Sequence edits in a minibinder designed against pseudoazurin

The target was pseudoazurin from Pseudomonadota.

Target sequence: MRHTIMRHALSASLFLASLVAAGAASPANAATVDVRMLSHTKEGGRGFDPAVVHIHSGDTVHFIAADPGHNVQSIPGMIPEGAQGFSGRIGHDLNVTFTKPGLYGYKCLPHYFLGMVGLVEVDNADNEAKLKAVSQPGAAKARFAKLFDDVDHH

Starting binder sequence: MFFFFFKFFFFFSGFNFKEVKKEVEKALKEAKKILKEIEKLGGVLPSDIEVVSFLQEYKKNIKTKEQAEDVFRMVQIVIEYLQLRLEDVKEEQ

Computed backbone of the complex, before any changes:
Amino acid sequence: MRHTIMRHALSASLFLASLVAAGAASPANAATVDVRMLSHTKEGGRGFDPAVVHIHSGDTVHFIAADPGHNVQSIPGMIPEGAQGFSGRIGHDLNVTFTKPGLYGYKCLPHYFLGMVGLVEVDNADNEAKLKAVSQPGAAKARFAKLFDDVDHH
Amino acid sequence: MFFFFFKFFFFFSGFNFKEVKKEVEKALKEAKKILKEIEKLGGVLPSDIEVVSFLQEYKKNIKTKEQAEDVFRMVQIVIEYLQLRLEDVKEEQ
Repeated sequence: MRHTIMRHALSASLFLASLVAAGAASPANAATVDVRMLSHTKEGGRGFDPAVVHIHSGDTVHFIAADPGHNVQSIPGMIPEGAQGFSGRIGHDLNVTFTKPGLYGYKCLPHYFLGMVGLVEVDNADNEAKLKAVSQPGAAKARFAKLFDDVDHH
Repeated sequence: MFFFFFKFFFFFSGFNFKEVKKEVEKALKEAKKILKEIEKLGGVLPSDIEVVSFLQEYKKNIKTKEQAEDVFRMVQIVIEYLQLRLEDVKEEQ
């Protein structure tokens, strides 16, 4: 009887330790962060304000159609592997809840080549090099280079 | 996998400047066709017109093969945008 009880207790302890570690990674209260879609930013031209946000897993970004003629959508190859992409309609708000940690690159589709792009960093990202490797149209290339510098200095 | 990579990576390989510009014009004609379909359904937004008009003017500044290739990519982005817009307008009917 003593040997059987000790075996079950050891197995239960290992399982509980695993659950506690996993539970400690989750935030207690999810937050919502606003990002505005604007025709004129302080930096000039069409943009997301702020263009870079850092959030935690389970947080939501509220993309606000503050000015007409814009949307938000994830850029293929610029999200964490296995993460779900997102796409909003022109002139509509979009709420996106982020669960997978990593860096997410996104665009306003009609203004992509004009540099209307942004980044969401969820917890600690390890995929920045993959995002940097994606070929960018027009002015988006220089804009993303600037945004990656902002991520690196945060 | 070789044919897939060759098709996308070397699409303009072997094309001269005039040939790439011809592809730009063909792609822009496709974009305008989709815009007219949206207009026919009564769903045109200012941004639909803006992006087509911008590329119509911008293509006049193409002076090199590389610039033509970049403009072609921009026109493909506008086609993608207008295709999504057309689907939205059809769903609203």

The structures and outcomes described here were all predicted by computation, and none was measured.

Step 1 introduced S47T/R73E into the starting binder. S47, in helix 3, had rested against target G69, while R73, in helix 4, had hydrogen-bonded to target S135 and touched Q136 and P137. The modelled interaction got stronger, and the variant became the parent sequence, meaning the best design so far and the basis for further edits. T47 formed a hydrogen bond to the backbone of target G69 and reached P110, whereas E73 kept only the contact with P137. Threonine retains a hydroxyl and adds a methyl group, which may suit a site offering both a polar backbone and a proline ring, but the gain could not be assigned to either edit alone.

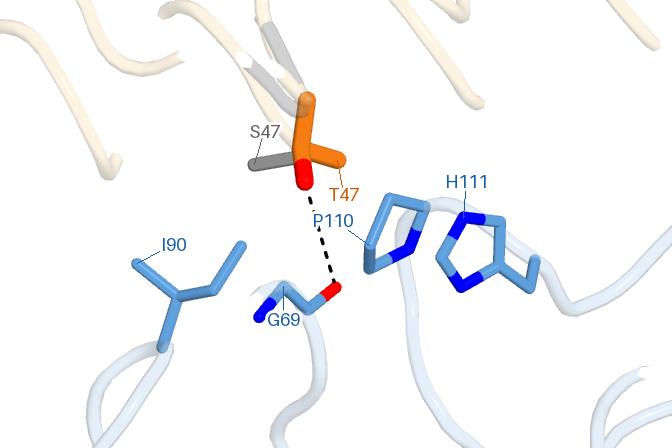
S47T is shown near target G69, I90, P110 and H111, with the old side chain in gray, the new one in orange and target residues in blue. Throughout, dashed lines are the polar contacts of just the one model drawn; some don't hold up in repeat predictions, and the text doesn't count them.

Step 2 made the edit D88S in helix 4, where the aspartate had lain against target R89 and formed a salt bridge with it. Predicted binding was greatly reduced. The variant could not be placed on the target with confidence, so its contacts were unknown. Serine is uncharged, and the loss of attraction to the arginine was a plausible cause.

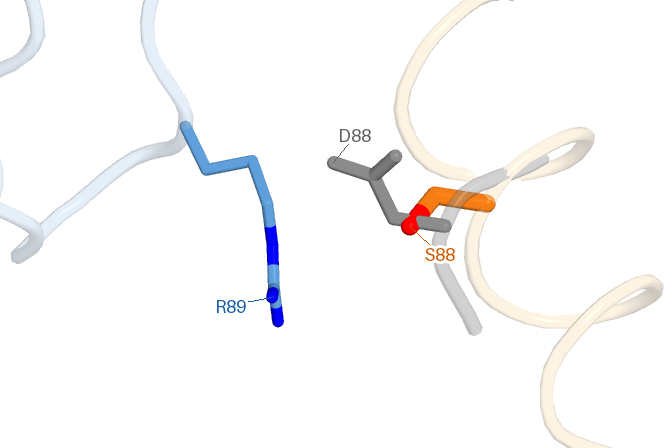
D88S is shown beside target R89.

In step 3, D88G removed the side chain of the same salt-bridging residue altogether. This variant underperformed the parent sequence by a wide margin in silico, and it too lacked a reliable binding mode. Glycine offers no charge to target R89, and its flexibility may also have loosened the helix.

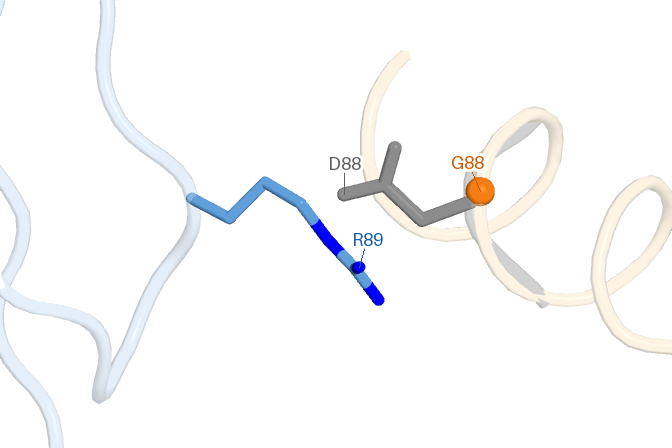
D88G is overlaid on the parent's pose near target R89.

Step 4 tested L55Q, at a helix 3 leucine that had been in contact with target F113. The modelled interaction became much weaker, and no dependable complex emerged. A polar amide was probably a poor substitute for the leucine's hydrocarbon surface against that part of the aromatic ring.

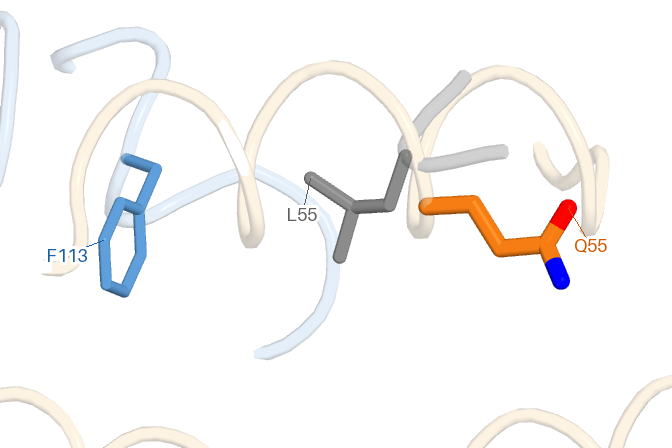
L55Q is shown next to target F113.

Step 5 combined F8N/F54V. F8, in helix 1, had made no consistent contact with the target, and F54, in helix 3, had touched target F113 and L114. Predicted binding was essentially unchanged, and the parent sequence was retained. N8 also stayed out of the interface, while V54 touched F113 but no longer reached L114. Elsewhere, binder D88 lost its contact and salt bridge with target R89. An aromatic ring thus appeared dispensable at position 54, and the salt bridge alone seemed an incomplete explanation for the earlier D88 results.

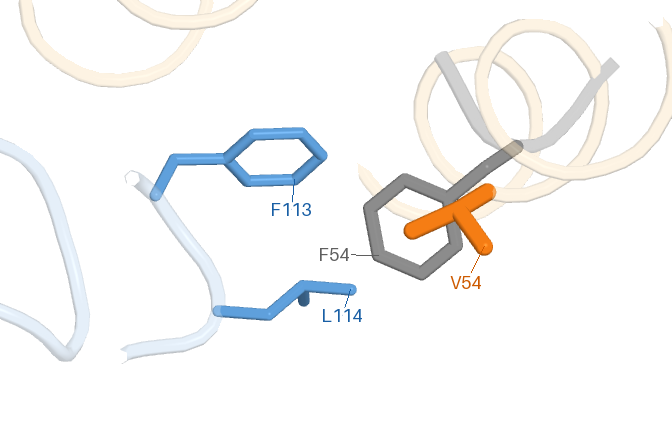
F54V is shown with target F113 and L114.

In step 6, F54I replaced the same phenylalanine, the neighbor of target F113 and L114, with isoleucine. The variant outperformed the parent sequence in silico and took its place. I54 touched both target residues, the binder shifted on the target, and binder D88 no longer lay closely against target R89. Isoleucine is longer than valine and less bulky than phenylalanine, so it may have spanned this hydrophobic patch while letting the helix settle more favorably.

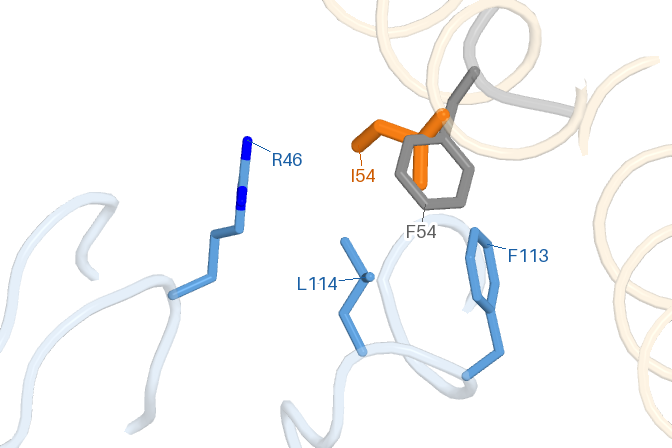
F54I is shown among target R46, F113 and L114.

Step 7 introduced Y81V in helix 4, where the tyrosine had contacted target I90, L109 and P110. The edit was expected to hurt binding severely. The model gave no trustworthy placement for the variant. Valine was probably too short to cover the nonpolar loop residues that the ring had bridged, and it is also less favorable in a helix.

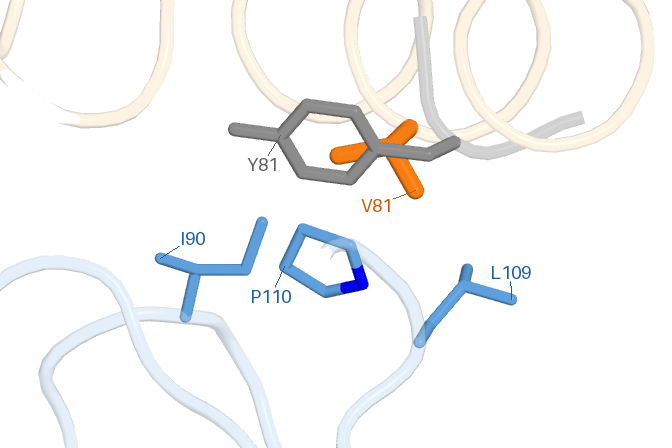
Y81V is shown with target I90, L109 and P110.

Step 8 made the edit M74Q, at a helix 4 methionine that had leaned on target F113. Predicted binding was greatly improved, and this variant became the parent sequence. Q74 kept the contact with F113, and binder V51 now touched that ring as well. Glutamine has nearly the reach of methionine but ends in a neutral polar group, which might suit the edge of a hydrophobic patch. The contacts changed little, however, and did not fully explain the size of the gain.

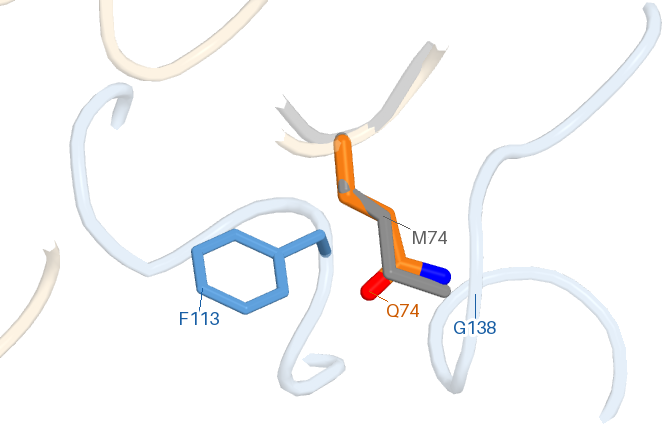
M74Q is shown near target F113 and G138.

Step 9 paired F4A/I54F. F4, in helix 1, had no persistent target contact, while I54 had rested on target F113 and L114. The modelled interaction got weaker, and neither edit was kept. A4 made no steady contact either, and the restored F54 touched target R46 in addition to F113 and L114. Although F4A may have contributed, the result agreed with step 6 and suggested that fit mattered more than side-chain size at position 54.

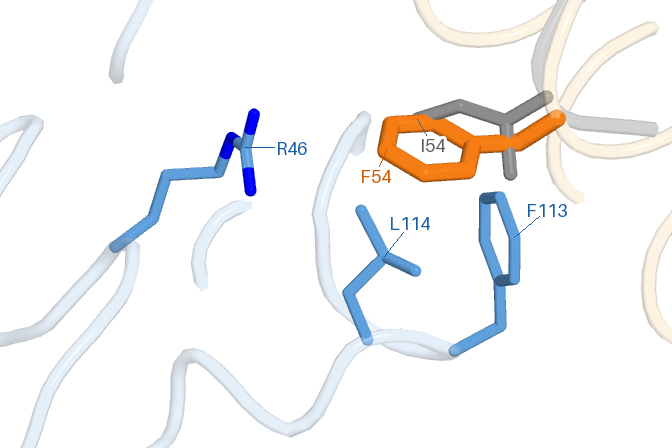
I54F is shown among target R46, F113 and L114.

Step 10 introduced L45K/L84K. L45, in a binder loop, had only grazed target I90, and L84, in helix 4, had been in marginal contact with target L109. The pair underperformed heavily in silico, with no well-defined complex. Both edits put positive charge near nonpolar target residues, and either could have disturbed the binder's own packing. Their separate effects were not resolved.

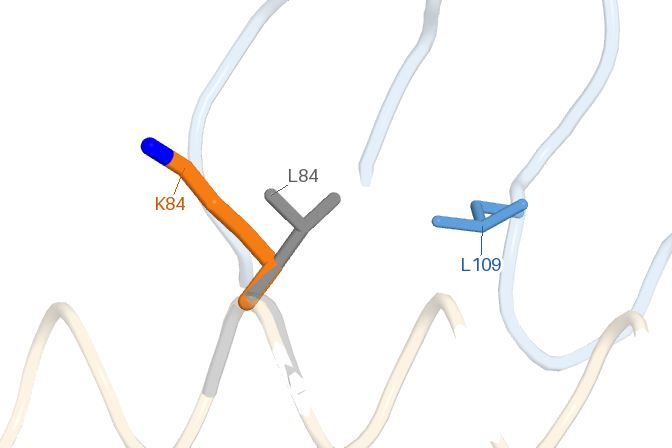
L84K is overlaid on the parent's pose beside target L109.

Step 11 tested T47S/K65E. T47 had hydrogen-bonded to the backbone of target G69 and touched P110, whereas K65, in helix 4, had no regular partner on the target. Predicted binding fell sharply. S47 only brushed target G69 and H111, and E65 remained outside the interface. Binder I77 also lost its contact with target Y112, while binder F3 gained one with P137. Together with step 1, this suggested that the threonine methyl helped seat position 47, although the charge reversal at position 65 could have shared the responsibility.

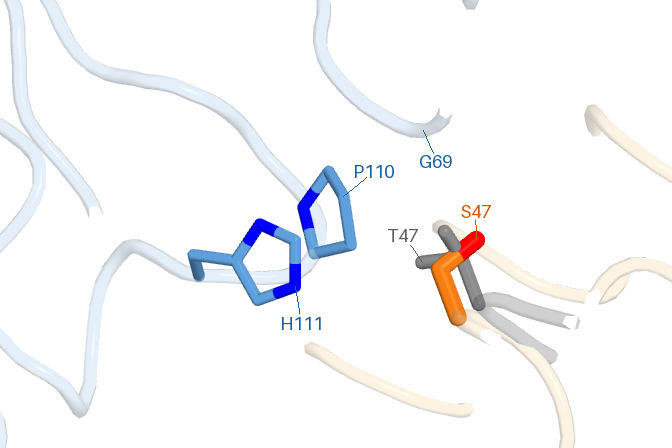
T47S is shown near target G69, P110 and H111.

In step 12, D88F replaced an aspartate that, in the current parent sequence, made only slight contact with target R89. The modelled interaction was far weaker, and the binder's position became uncertain. So faint an original contact did not account for the loss. Serine, glycine and phenylalanine all removed a negative charge, so a longer-range attraction to R89 or a role within the binder's helix may have been involved.

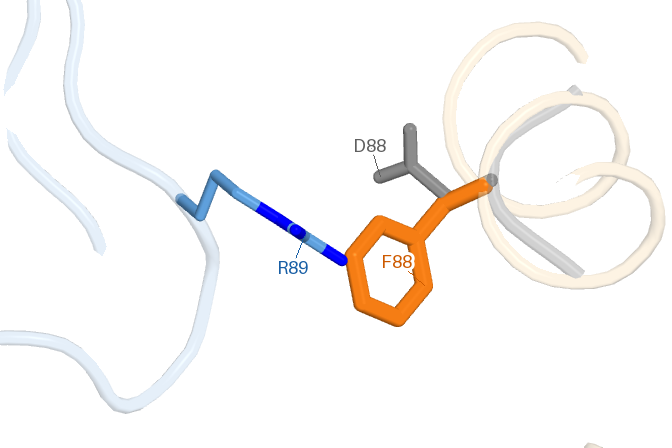
D88F is overlaid on the parent's pose near target R89.

Step 13 made the edit Q74D, at the glutamine adjoining target F113. It was expected to hurt binding badly, and no credible binding mode was found. Aspartate is shorter than both glutamine and methionine, and it carries a charge that is costly to shield from water beside an aromatic ring. The position therefore seemed to need length and neutrality, with polarity alone being insufficient.

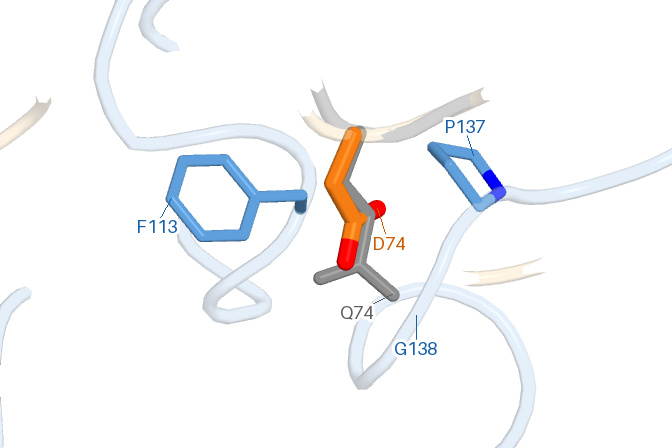
Q74D is overlaid on the parent's pose with target F113, P137 and G138.

Step 14 combined V51T/E73Y. V51, in helix 3, had contacted target P110 and F113, and E73 had touched target P137. Predicted binding was much lower than for the parent sequence, and the complex could not be modelled reliably. Threonine resembles valine in shape but would have brought a hydroxyl into a nonpolar contact, while tyrosine may have crowded P137. Either edit could have been responsible.

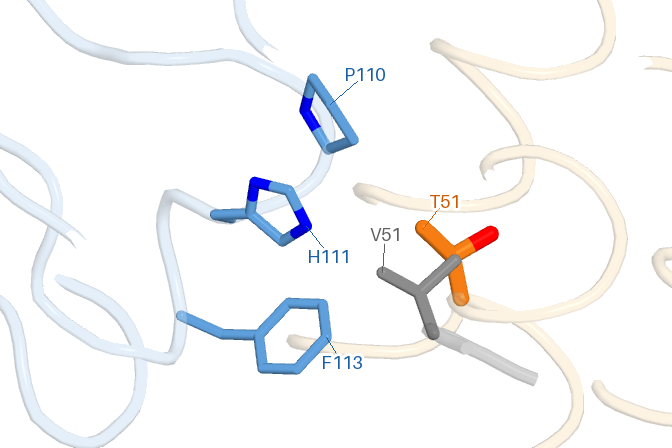
V51T is shown with target P110, H111 and F113.

Step 15 introduced Y81I, again at the tyrosine that spanned target I90, L109 and P110. The variant did far worse in silico and had no dependable placement. As with valine, hydrophobic character was not enough. The loop surface probably needed the reach and flat face of the ring, and branching close to the backbone may have strained the helix in both variants.

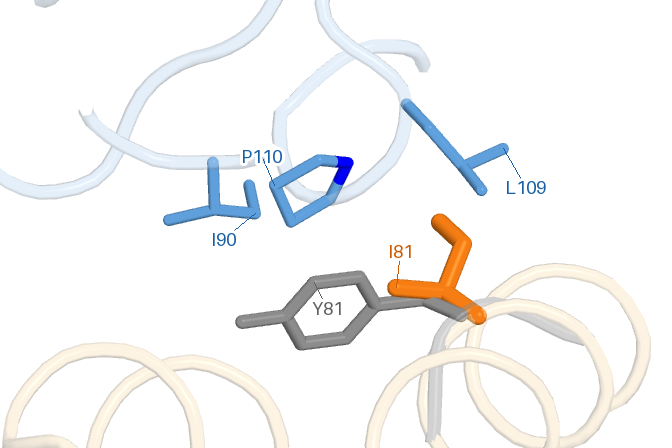
Y81I is overlaid on the parent's pose with target I90, L109 and P110.

Step 16 tested V51M/L55Y in helix 3. V51 had touched target P110 and F113, and L55 had touched F113. The modelled interaction weakened greatly, leaving no confidently predicted arrangement. Both replacements were larger and may have overfilled the space around F113, although their effects could not be separated.

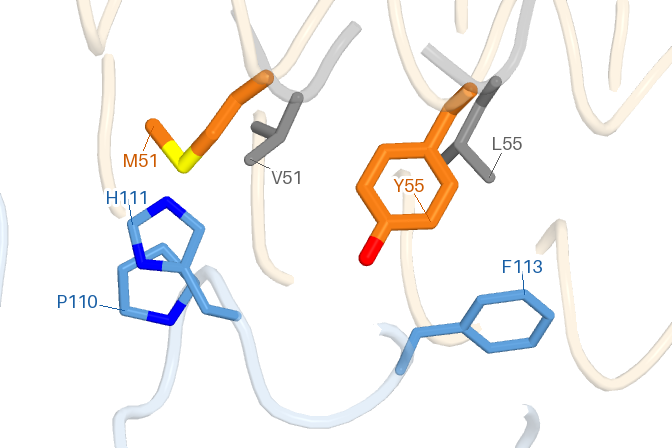
V51M/L55Y is shown near target P110, H111 and F113.

The best design overall was the one from step 8, carrying S47T/F54I/R73E/M74Q. It far outperformed the starting binder in silico, and its interface was predicted with confidence.

Final binder sequence: MFFFFFKFFFFFSGFNFKEVKKEVEKALKEAKKILKEIEKLGGVLPTDIEVVSILQEYKKNIKTKEQAEDVFEQVQIVIEYLQLRLEDVKEEQ

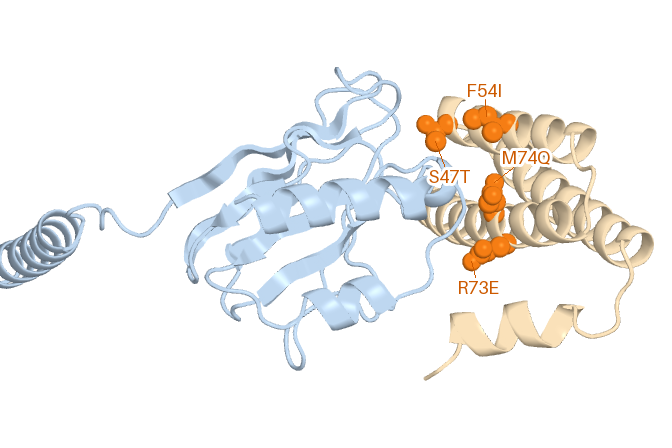
The final complex is shown with the target in pale blue, the binder in pale orange and the side chains that differ from the start as orange spheres.

Overall, the predictions favored a binder whose helices 3 and 4 enclosed target F113, using V51, I54, L55, Y58, Q74 and V78. The preferred side chains were compact and aliphatic at positions 51, 54 and 55, with isoleucine doing best at 54, and long, neutral and polar at 74. Tyrosine was favored at binder position 81, across target I90, L109 and P110, and threonine appeared to suit position 47 beside the G69 backbone. Binder I77 covered target Y112 and P137, with E73 also touching P137 and E80 touching L109, although positions 77 and 80 were never varied.

Acidic binder residues complemented the target's arginines in the final model: E50 paired with R46 and hydrogen-bonded to H111, and E92 paired with R89. The predictions also favored keeping binder D88, despite its slight direct contact. They argued against aspartate at position 74, glutamine at 55 and short branched residues at 81. Less certainly, because the edits came in pairs, they also disfavored a hydroxyl at 51, extra bulk at 51, 55 or 73, and lysine in place of the leucines at 45 and 84.